Shaping a minibinder against a DUF3168 domain protein

A surface that mixes small nonpolar side chains with long charged and polar ones poses two problems at once: a binder must cover the former without leaving the latter short of partners. The site here, a helix and nearby loops on a DUF3168 domain-containing protein from Alphaproteobacteria, was such a surface. Every structure and binding effect below was a computational judgment drawn from a model of the interface, not a measurement.

Target sequence: MNPADHSLQLRQAVVAHLRSVPAVTAIVAANRIYGRRVPDNPTWPFIRYGVPDTRPYEATGQGGSDSAITVHAFARGPDEGACATLAAAIVEALSADQLPLESGLGLVSLDWQRTQVLEDGDESTDYHAIIEFSVVTTG

Starting binder, an 82-residue helical minibinder: SLEEALKKIVAENPDLAVKVLDIAEKSDNPLALANKIFEKLAEVTTAEEFFKKAEAVVKTDPKLAIKYYMLELALEDVRESQ

Predicted complex (target, then binder):
Amino acid sequence: MNPADHSLQLRQAVVAHLRSVPAVTAIVAANRIYGRRVPDNPTWPFIRYGVPDTRPYEATGQGGSDSAITVHAFARGPDEGACATLAAAIVEALSADQLPLESGLGLVSLDWQRTQVLEDGDESTDYHAIIEFSVVTTG
Amino acid sequence: SLEEALKKIVAENPDLAVKVLDIAEKSDNPLALANKIFEKLAEVTTAEEFFKKAEAVVKTDPKLAIKYYMLELALEDVRESQ
Repeated sequence: MNPADHSLQLRQAVVAHLRSVPAVTAIVAANRIYGRRVPDNPTWPFIRYGVPDTRPYEATGQGGSDSAITVHAFARGPDEGACATLAAAIVEALSADQLPLESGLGLVSLDWQRTQVLEDGDESTDYHAIIEFSVVTTG
Repeated sequence: SLEEALKKIVAENPDLAVKVLDIAEKSDNPLALANKIFEKLAEVTTAEEFFKKAEAVVKTDPKLAIKYYMLELALEDVRESQ
């Protein structure tokens, strides 16, 4: 039993939620929202869950986690516009205080921290958004 | 056995498979029980089957779709941990 480390359940919940949000799936089909491995030569646009940084939640009680998570959005266009639009949809989806968790876990907070949009590679058509959230769970 | 019940439920009634997972989540050790269930599910079904079930209901019952997506992701986690 390891009730304090919620990182796997959080990954499952975030990916499942994003796959259920029409504003997100209108841009990136659910089968291109990846929780672990992205296939070689993926179809664009796509979304990938990042490797989390999870530590014990210090406030009270047993079974708490404080996680820094990232969601990565990849989209092509003549500028950053398509990627920024996708990133904004992801932020909105995860800012509604409606992240379903497995039974037994509680969501204490889910806070958007920042979004960075980067050019990805030599061509000025490939954009990569790194979207950071702070998540505190109990259970 | 729970294995036999889950295999039959997955083949005949996927909504009931989700209810069995909800019951497991209420146990004294829901994570360990969930892992045992998913190990047995991996013997009788695939992550792709749950993904297809989620896709079939996502527009009409998004809460159920989320549970199917979670089942798919949990099966992937079990296979990756081997």

Each candidate was built on the template, meaning the best design so far, and compared with it. All substitutions were in the binder. The starting design had no reliable placement on the target, so its contacts were unknown.

The first candidate combined Phe51→Glu in helix 4 with Tyr69→Asp in helix 5. In simulations of the complex, it was predicted to bind less favorably than the template. Two aromatic rings had become acids, but with neither design reliably placed, no contact explained the loss.

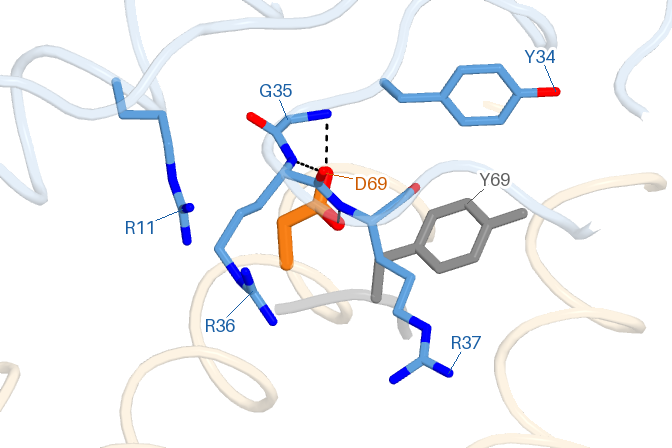
Tyr69→Asp in an overlay near target Arg11, Tyr34 and Arg36, with the old side chain gray, the new one orange and target residues blue. Dashes in these pictures mark polar contacts in a single prediction; only those that persist from model to model count as bonds in the text.

Phe51→Tyr came next, with Leu73→Lys in helix 5. Together they decreased the predicted affinity. Both added polarity, though the placement remained too uncertain to suggest a cause.

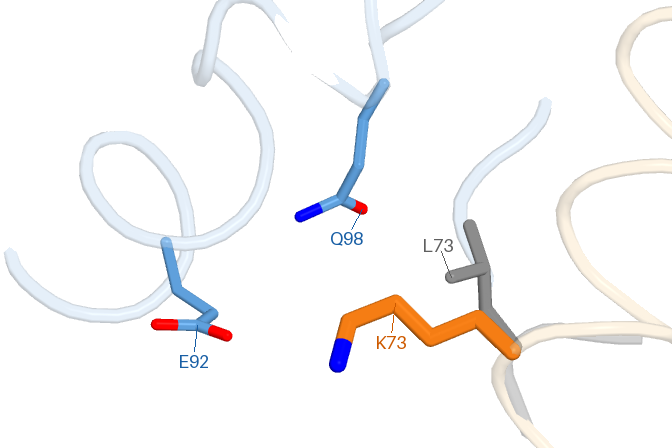
Leu73→Lys in an overlay near target Glu92 and Gln98.

Another candidate paired Lys26→Arg in helix 2 with Asp77→Tyr in helix 5. What this produced was weaker modelled binding, again with no dependable interface to interpret.

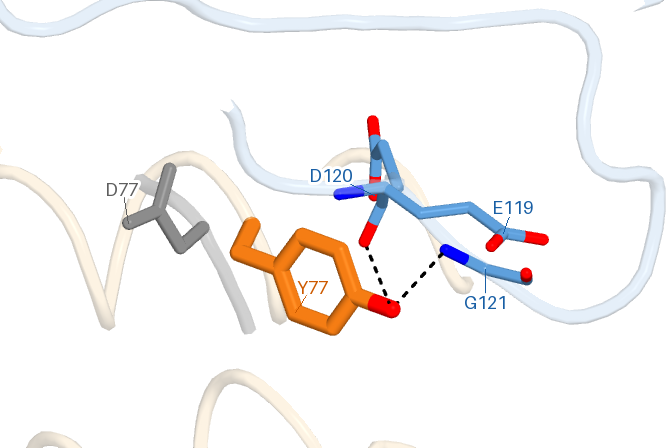
Asp77→Tyr in an overlay near target Glu119, Asp120 and Gly121.

Lys63→Ala and Ile66→Val shortened two side chains in helix 5. The predicted outcome was an improvement, and this candidate became the template. The binder now had a credible placement, with Val66 resting against target Ala16 and Pro100 and Ala63 making no consistent contact. Less bulk may have let the helix settle against the target, but neither substitution was tested alone.

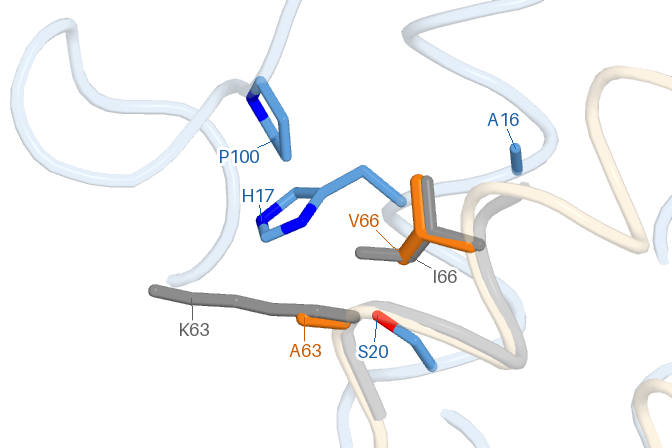
Ile66→Val and Lys63→Ala near target Ala16, His17, Ser20 and Pro100.

Leu31→Gln altered a helix 3 residue that grazed target Gln9 and Glu102, while Met70→Arg replaced a helix 5 residue lying against target Ala13 and Leu101. The variant's computed binding roughly paralleled that of the template, which was kept. Gln31 hydrogen-bonded to target Gln9, and Arg70 leaned on target Glu102. New polar contacts may have offset lost nonpolar packing.

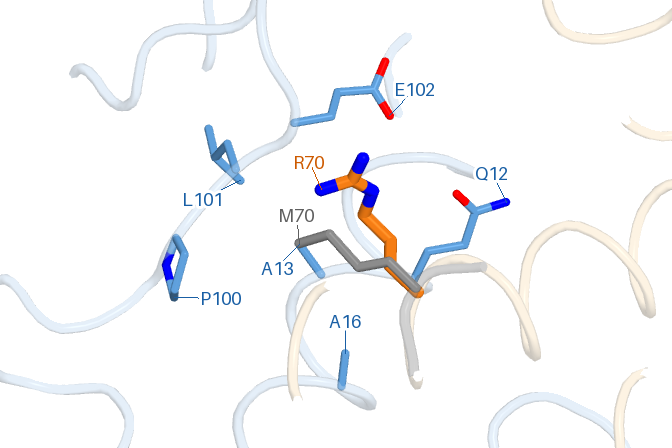
Met70→Arg near target Ala13, Leu101 and Glu102.

Leu31→Ile revisited that lightly touching position, together with Asp77→Ile. Asp77 formed salt bridges with target Arg11 and Arg36 and a hydrogen bond with Gln12. In simulations, this variant was predicted to bind far less favorably than the template and had no reliable placement. Isoleucine can make none of those polar bonds, which probably contributed.

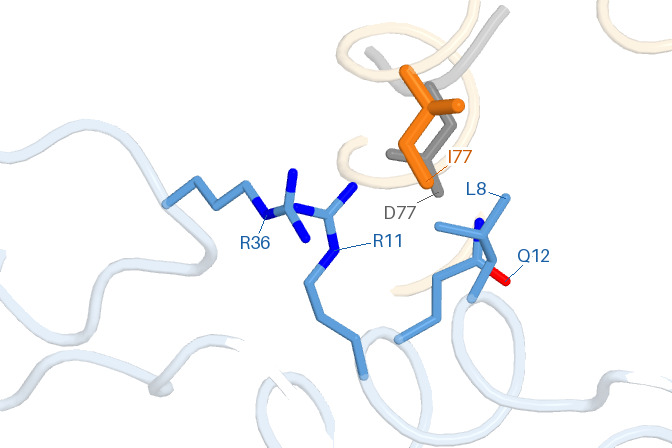
Asp77→Ile near target Leu8, Arg11, Gln12 and Arg36.

Asp77→Gln exchanged the same acid for an amide, while Phe51→Ser removed a ring packed against target Arg19, Ala30 and Asn31. The pair sharply decreased the predicted affinity, and the placement became uncertain. Glutamine can hydrogen-bond but has no charge to offer the arginines, and serine covers little surface, so either could have been responsible.

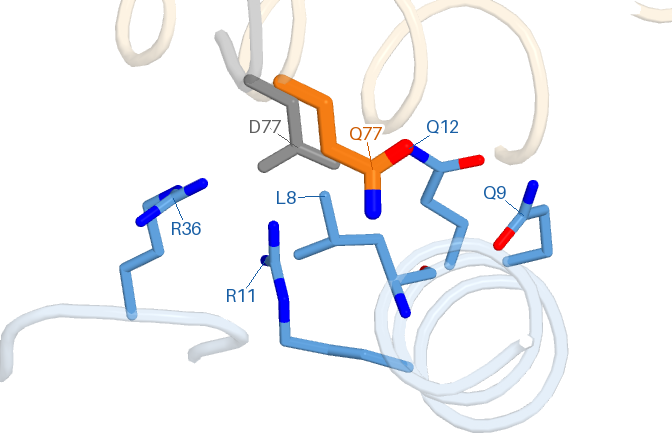
Asp77→Gln in an overlay near target Arg11, Gln12 and Arg36.

Phe51→Trp and Asp77→Ser changed the same two contact points. What they produced was much weaker modelled binding, with no settled position on the target. A larger ring evidently did not make up for the missing charge, and may itself have fitted poorly.

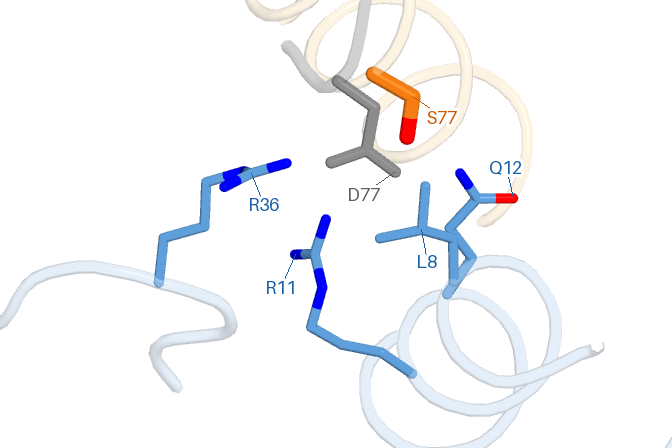
Asp77→Ser in an overlay near target Arg11, Gln12 and Arg36.

Tyr69→Asn and Glu72→Leu both lay in helix 5, where Tyr69 covered target Ala16 and Arg19 and Glu72 formed a salt bridge with that arginine. The predicted outcome was a large loss, and the placement was no longer dependable. Target Arg19 had plausibly lost both a ring to lie against and a polar partner for its charged tip.

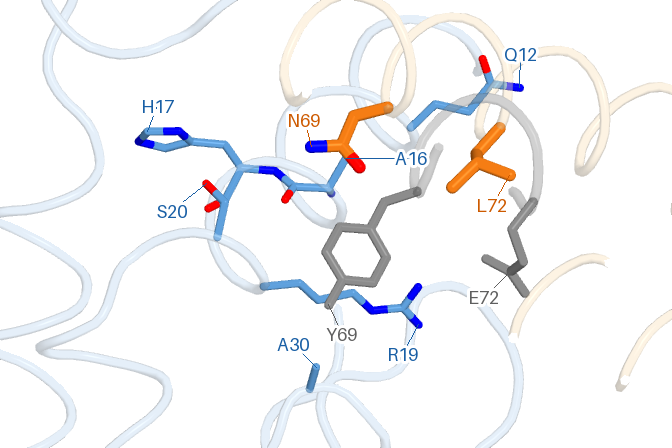
Tyr69→Asn and Glu72→Leu in an overlay near target Ala16, Arg19 and Ser20.

Tyr69→Glu with Asp77→Ala removed that ring and the acid bridging target Arg11 and Arg36. The variant's computed binding fell far below the template's, with no trustworthy placement. Although the net charge was unchanged, an acid two helical turns away apparently could not stand in for the pair of lost side chains.

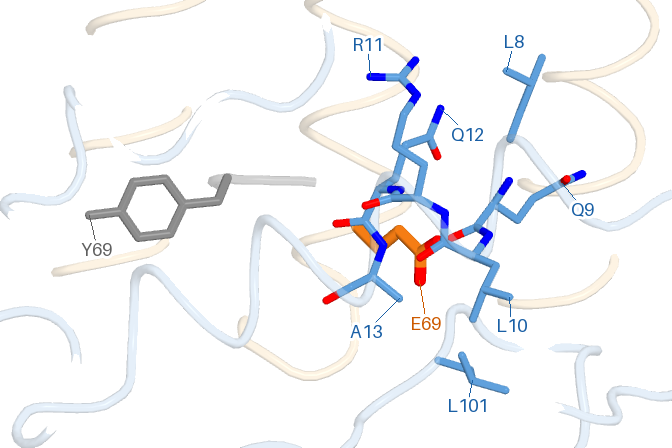
Tyr69→Glu in an overlay near target Gln9, Gln12 and Ala13.

Phe51→Leu and Glu55→Asn changed helix 4, replacing the ring on target Arg19, Ala30 and Asn31 and an acid that only brushed Ala30. The variant was predicted to bind less favorably than the template, and its position was uncertain. Because Glu55 touched so little, the ring was the likelier cause: leucine is nonpolar but lacks a flat face.

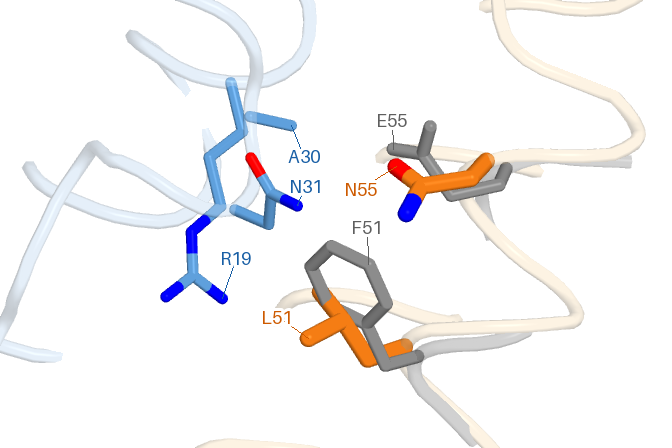
Phe51→Leu and Glu55→Asn in an overlay near target Arg19, Ala30 and Asn31.

Phe51→Ile replaced the same ring, alongside Pro30→Glu at a helix 3 residue that skimmed target Ser103 and Gly104. These substitutions greatly decreased the predicted affinity and left no reliable placement. A branched side chain may have covered the ring's patch poorly, and the new acid may have been unwelcome near the loop carrying target Glu102.

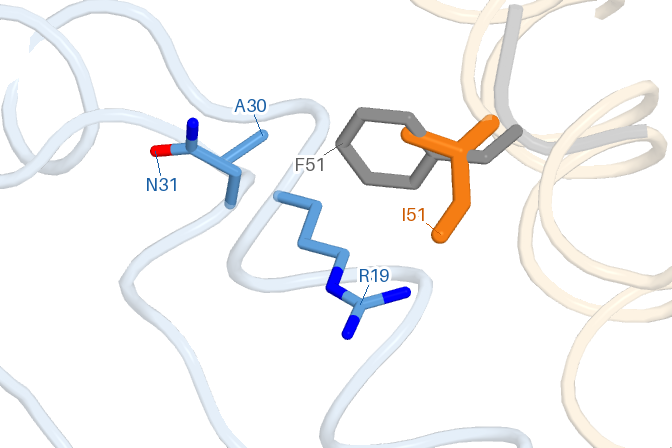
Phe51→Ile in an overlay near target Arg19, Ala30 and Asn31.

Pro62→Ala and Glu72→Asn altered helix 5, where Pro62 grazed target Ser20 and Glu72 held its salt bridge to target Arg19. What they produced was much tighter predicted binding, and this candidate became the template. Ala62 still only grazed Ser20, while Asn72 hydrogen-bonded to Arg19. Elsewhere, binder Glu25 gained a hydrogen bond to the backbone of target Gly104, and binder Asp28 and Asn29 gained bonds to that of target Met1, although binder Met70 left target Leu101. The local contacts did not explain the gain; a subtle reseating of the binder may have, with the credit undivided between the substitutions.

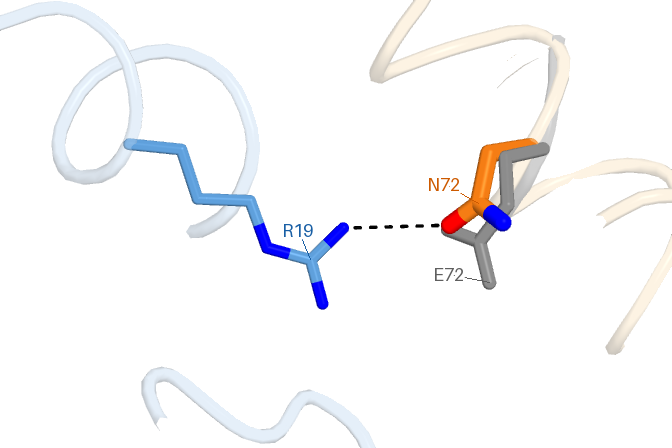
Glu72→Asn beside target Arg19.

Phe51→Met replaced the ring on target Arg19, Ala30 and Asn31, and Met70→Tyr replaced a side chain now lying on target Ala13 and Glu102. The predicted outcome was a large loss. Met51 reached only Asn31, while Tyr70 left Ala13, touched Glu102, and packed against and hydrogen-bonded to target Gln12. Binder Tyr69 picked up target Ser20, but the hydrogen bonds to target Met1 and Asn2 disappeared. The new contacts seemingly could not repay those losses.

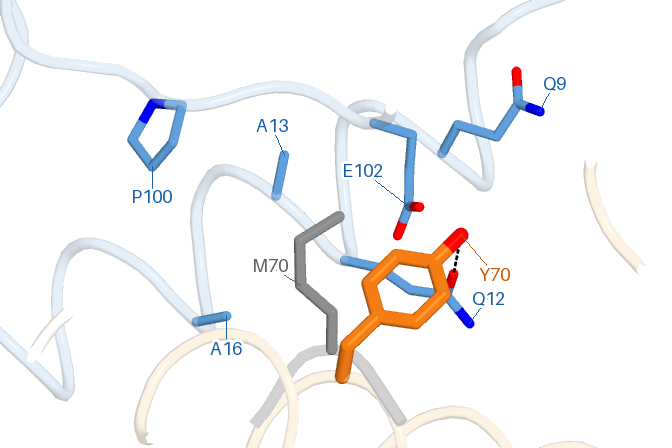
Met70→Tyr near target Gln12, Ala13 and Glu102.

Glu25→Asp shortened a helix 2 residue that lay against target Glu102, despite their like charges, and Ser103, and hydrogen-bonded to the backbone of Ser103 and Gly104. It came with Glu55→Ser, at the position brushing target Ala30. The variant's computed binding underperformed the template's by a wide margin. The binder shifted: Asp25 merely grazed target Ala29, Ser55 had no lasting contact, and the bonds to target Met1 and binder Pro30's packing on target Ser103 were gone. Aspartate was perhaps too short to reach the loop backbone.

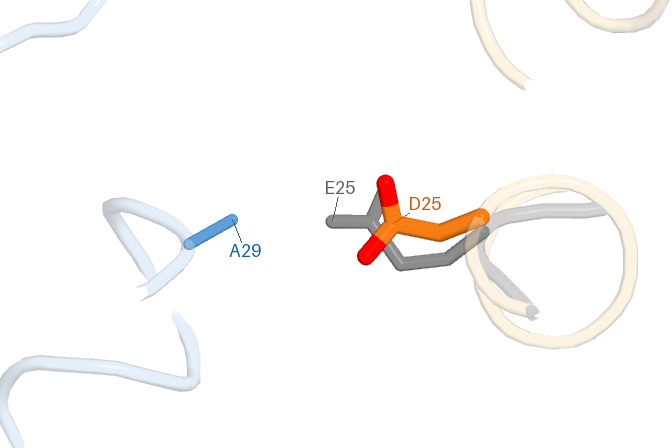
Glu25→Asp in an overlay near target Ala29.

Ala74→Gly changed a helix 5 residue in faint contact with target Gln12, and Asp77→Val replaced the acid that bonded to target Arg11, Gln12 and Arg36 and now also rested on Leu8. In simulations, the variant was predicted to bind far less favorably and lacked a dependable placement. The missing charge was again a likely cause, though glycine may also have loosened the helix.

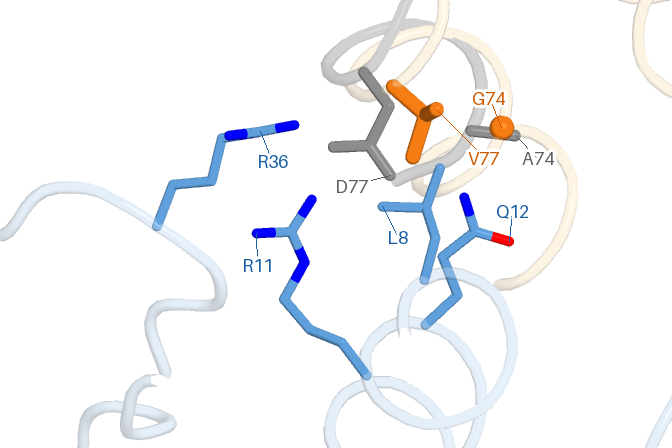
Asp77→Val and Ala74→Gly in an overlay near target Leu8, Arg11, Gln12 and Arg36.

Val44→Asn altered a helix 3 residue with no regular target contact, and Tyr69→Phe removed the hydroxyl from the ring covering target Ala16, Arg19 and Ala30. The pair decreased the predicted affinity. Phe69 kept all three contacts and Asn44 made none, but the bonds to target Met1 were lost, and binder Glu25 traded its bond to the backbone of target Ser103 for one to the side chain. Nothing at the substituted positions explained the decline.

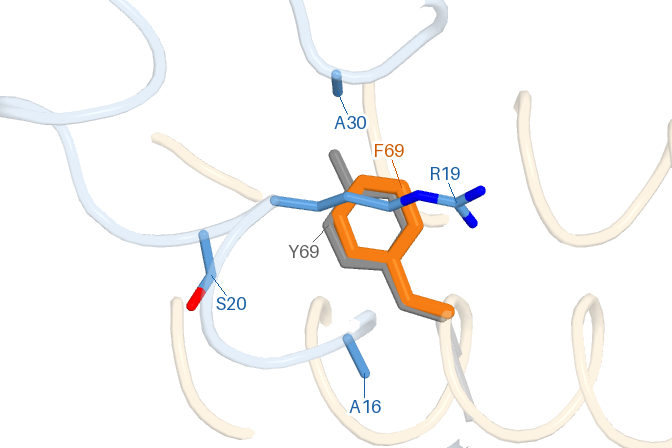
Tyr69→Phe near target Ala16, Arg19, Ser20 and Ala30.

The best design overall carried Pro62→Ala, Lys63→Ala, Ile66→Val and Glu72→Asn. It had a confidently modelled interface and was predicted to bind far better than the starting design.

Final sequence: SLEEALKKIVAENPDLAVKVLDIAEKSDNPLALANKIFEKLAEVTTAEEFFKKAEAVVKTDAALAVKYYMLNLALEDVRESQ

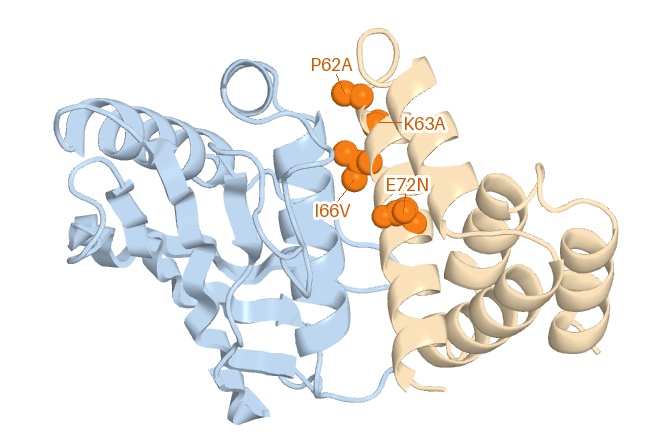
The final complex, with the target pale blue, the binder pale orange and side chains that differ from the start as orange spheres.

Since substitutions always came in pairs, the preferences at single positions remained inferences. The predictions favored an acid at binder position 77, facing target Arg11, Arg36 and Gln12, and aromatic Phe51 and Tyr69 around target Arg19 and Ala30, with neutral, polar Asn72 bonding to that arginine. Nonpolar binder residues Val66, Met70 and Leu73 covered the target helix around Ala13, Val15 and Ala16, while alanines at 62 and 63 kept the start of helix 5 compact. At the other edge, the favored design used the reach of Glu25 and the packing of Pro30 against target Ser103 and Gly104, with binder residues 28, 29 and 31 bonding to the target's N-terminus. The predictions argued against removing the charge at 77, replacing either ring, shortening Glu25, or adding contacts at the expense of those edge hydrogen bonds.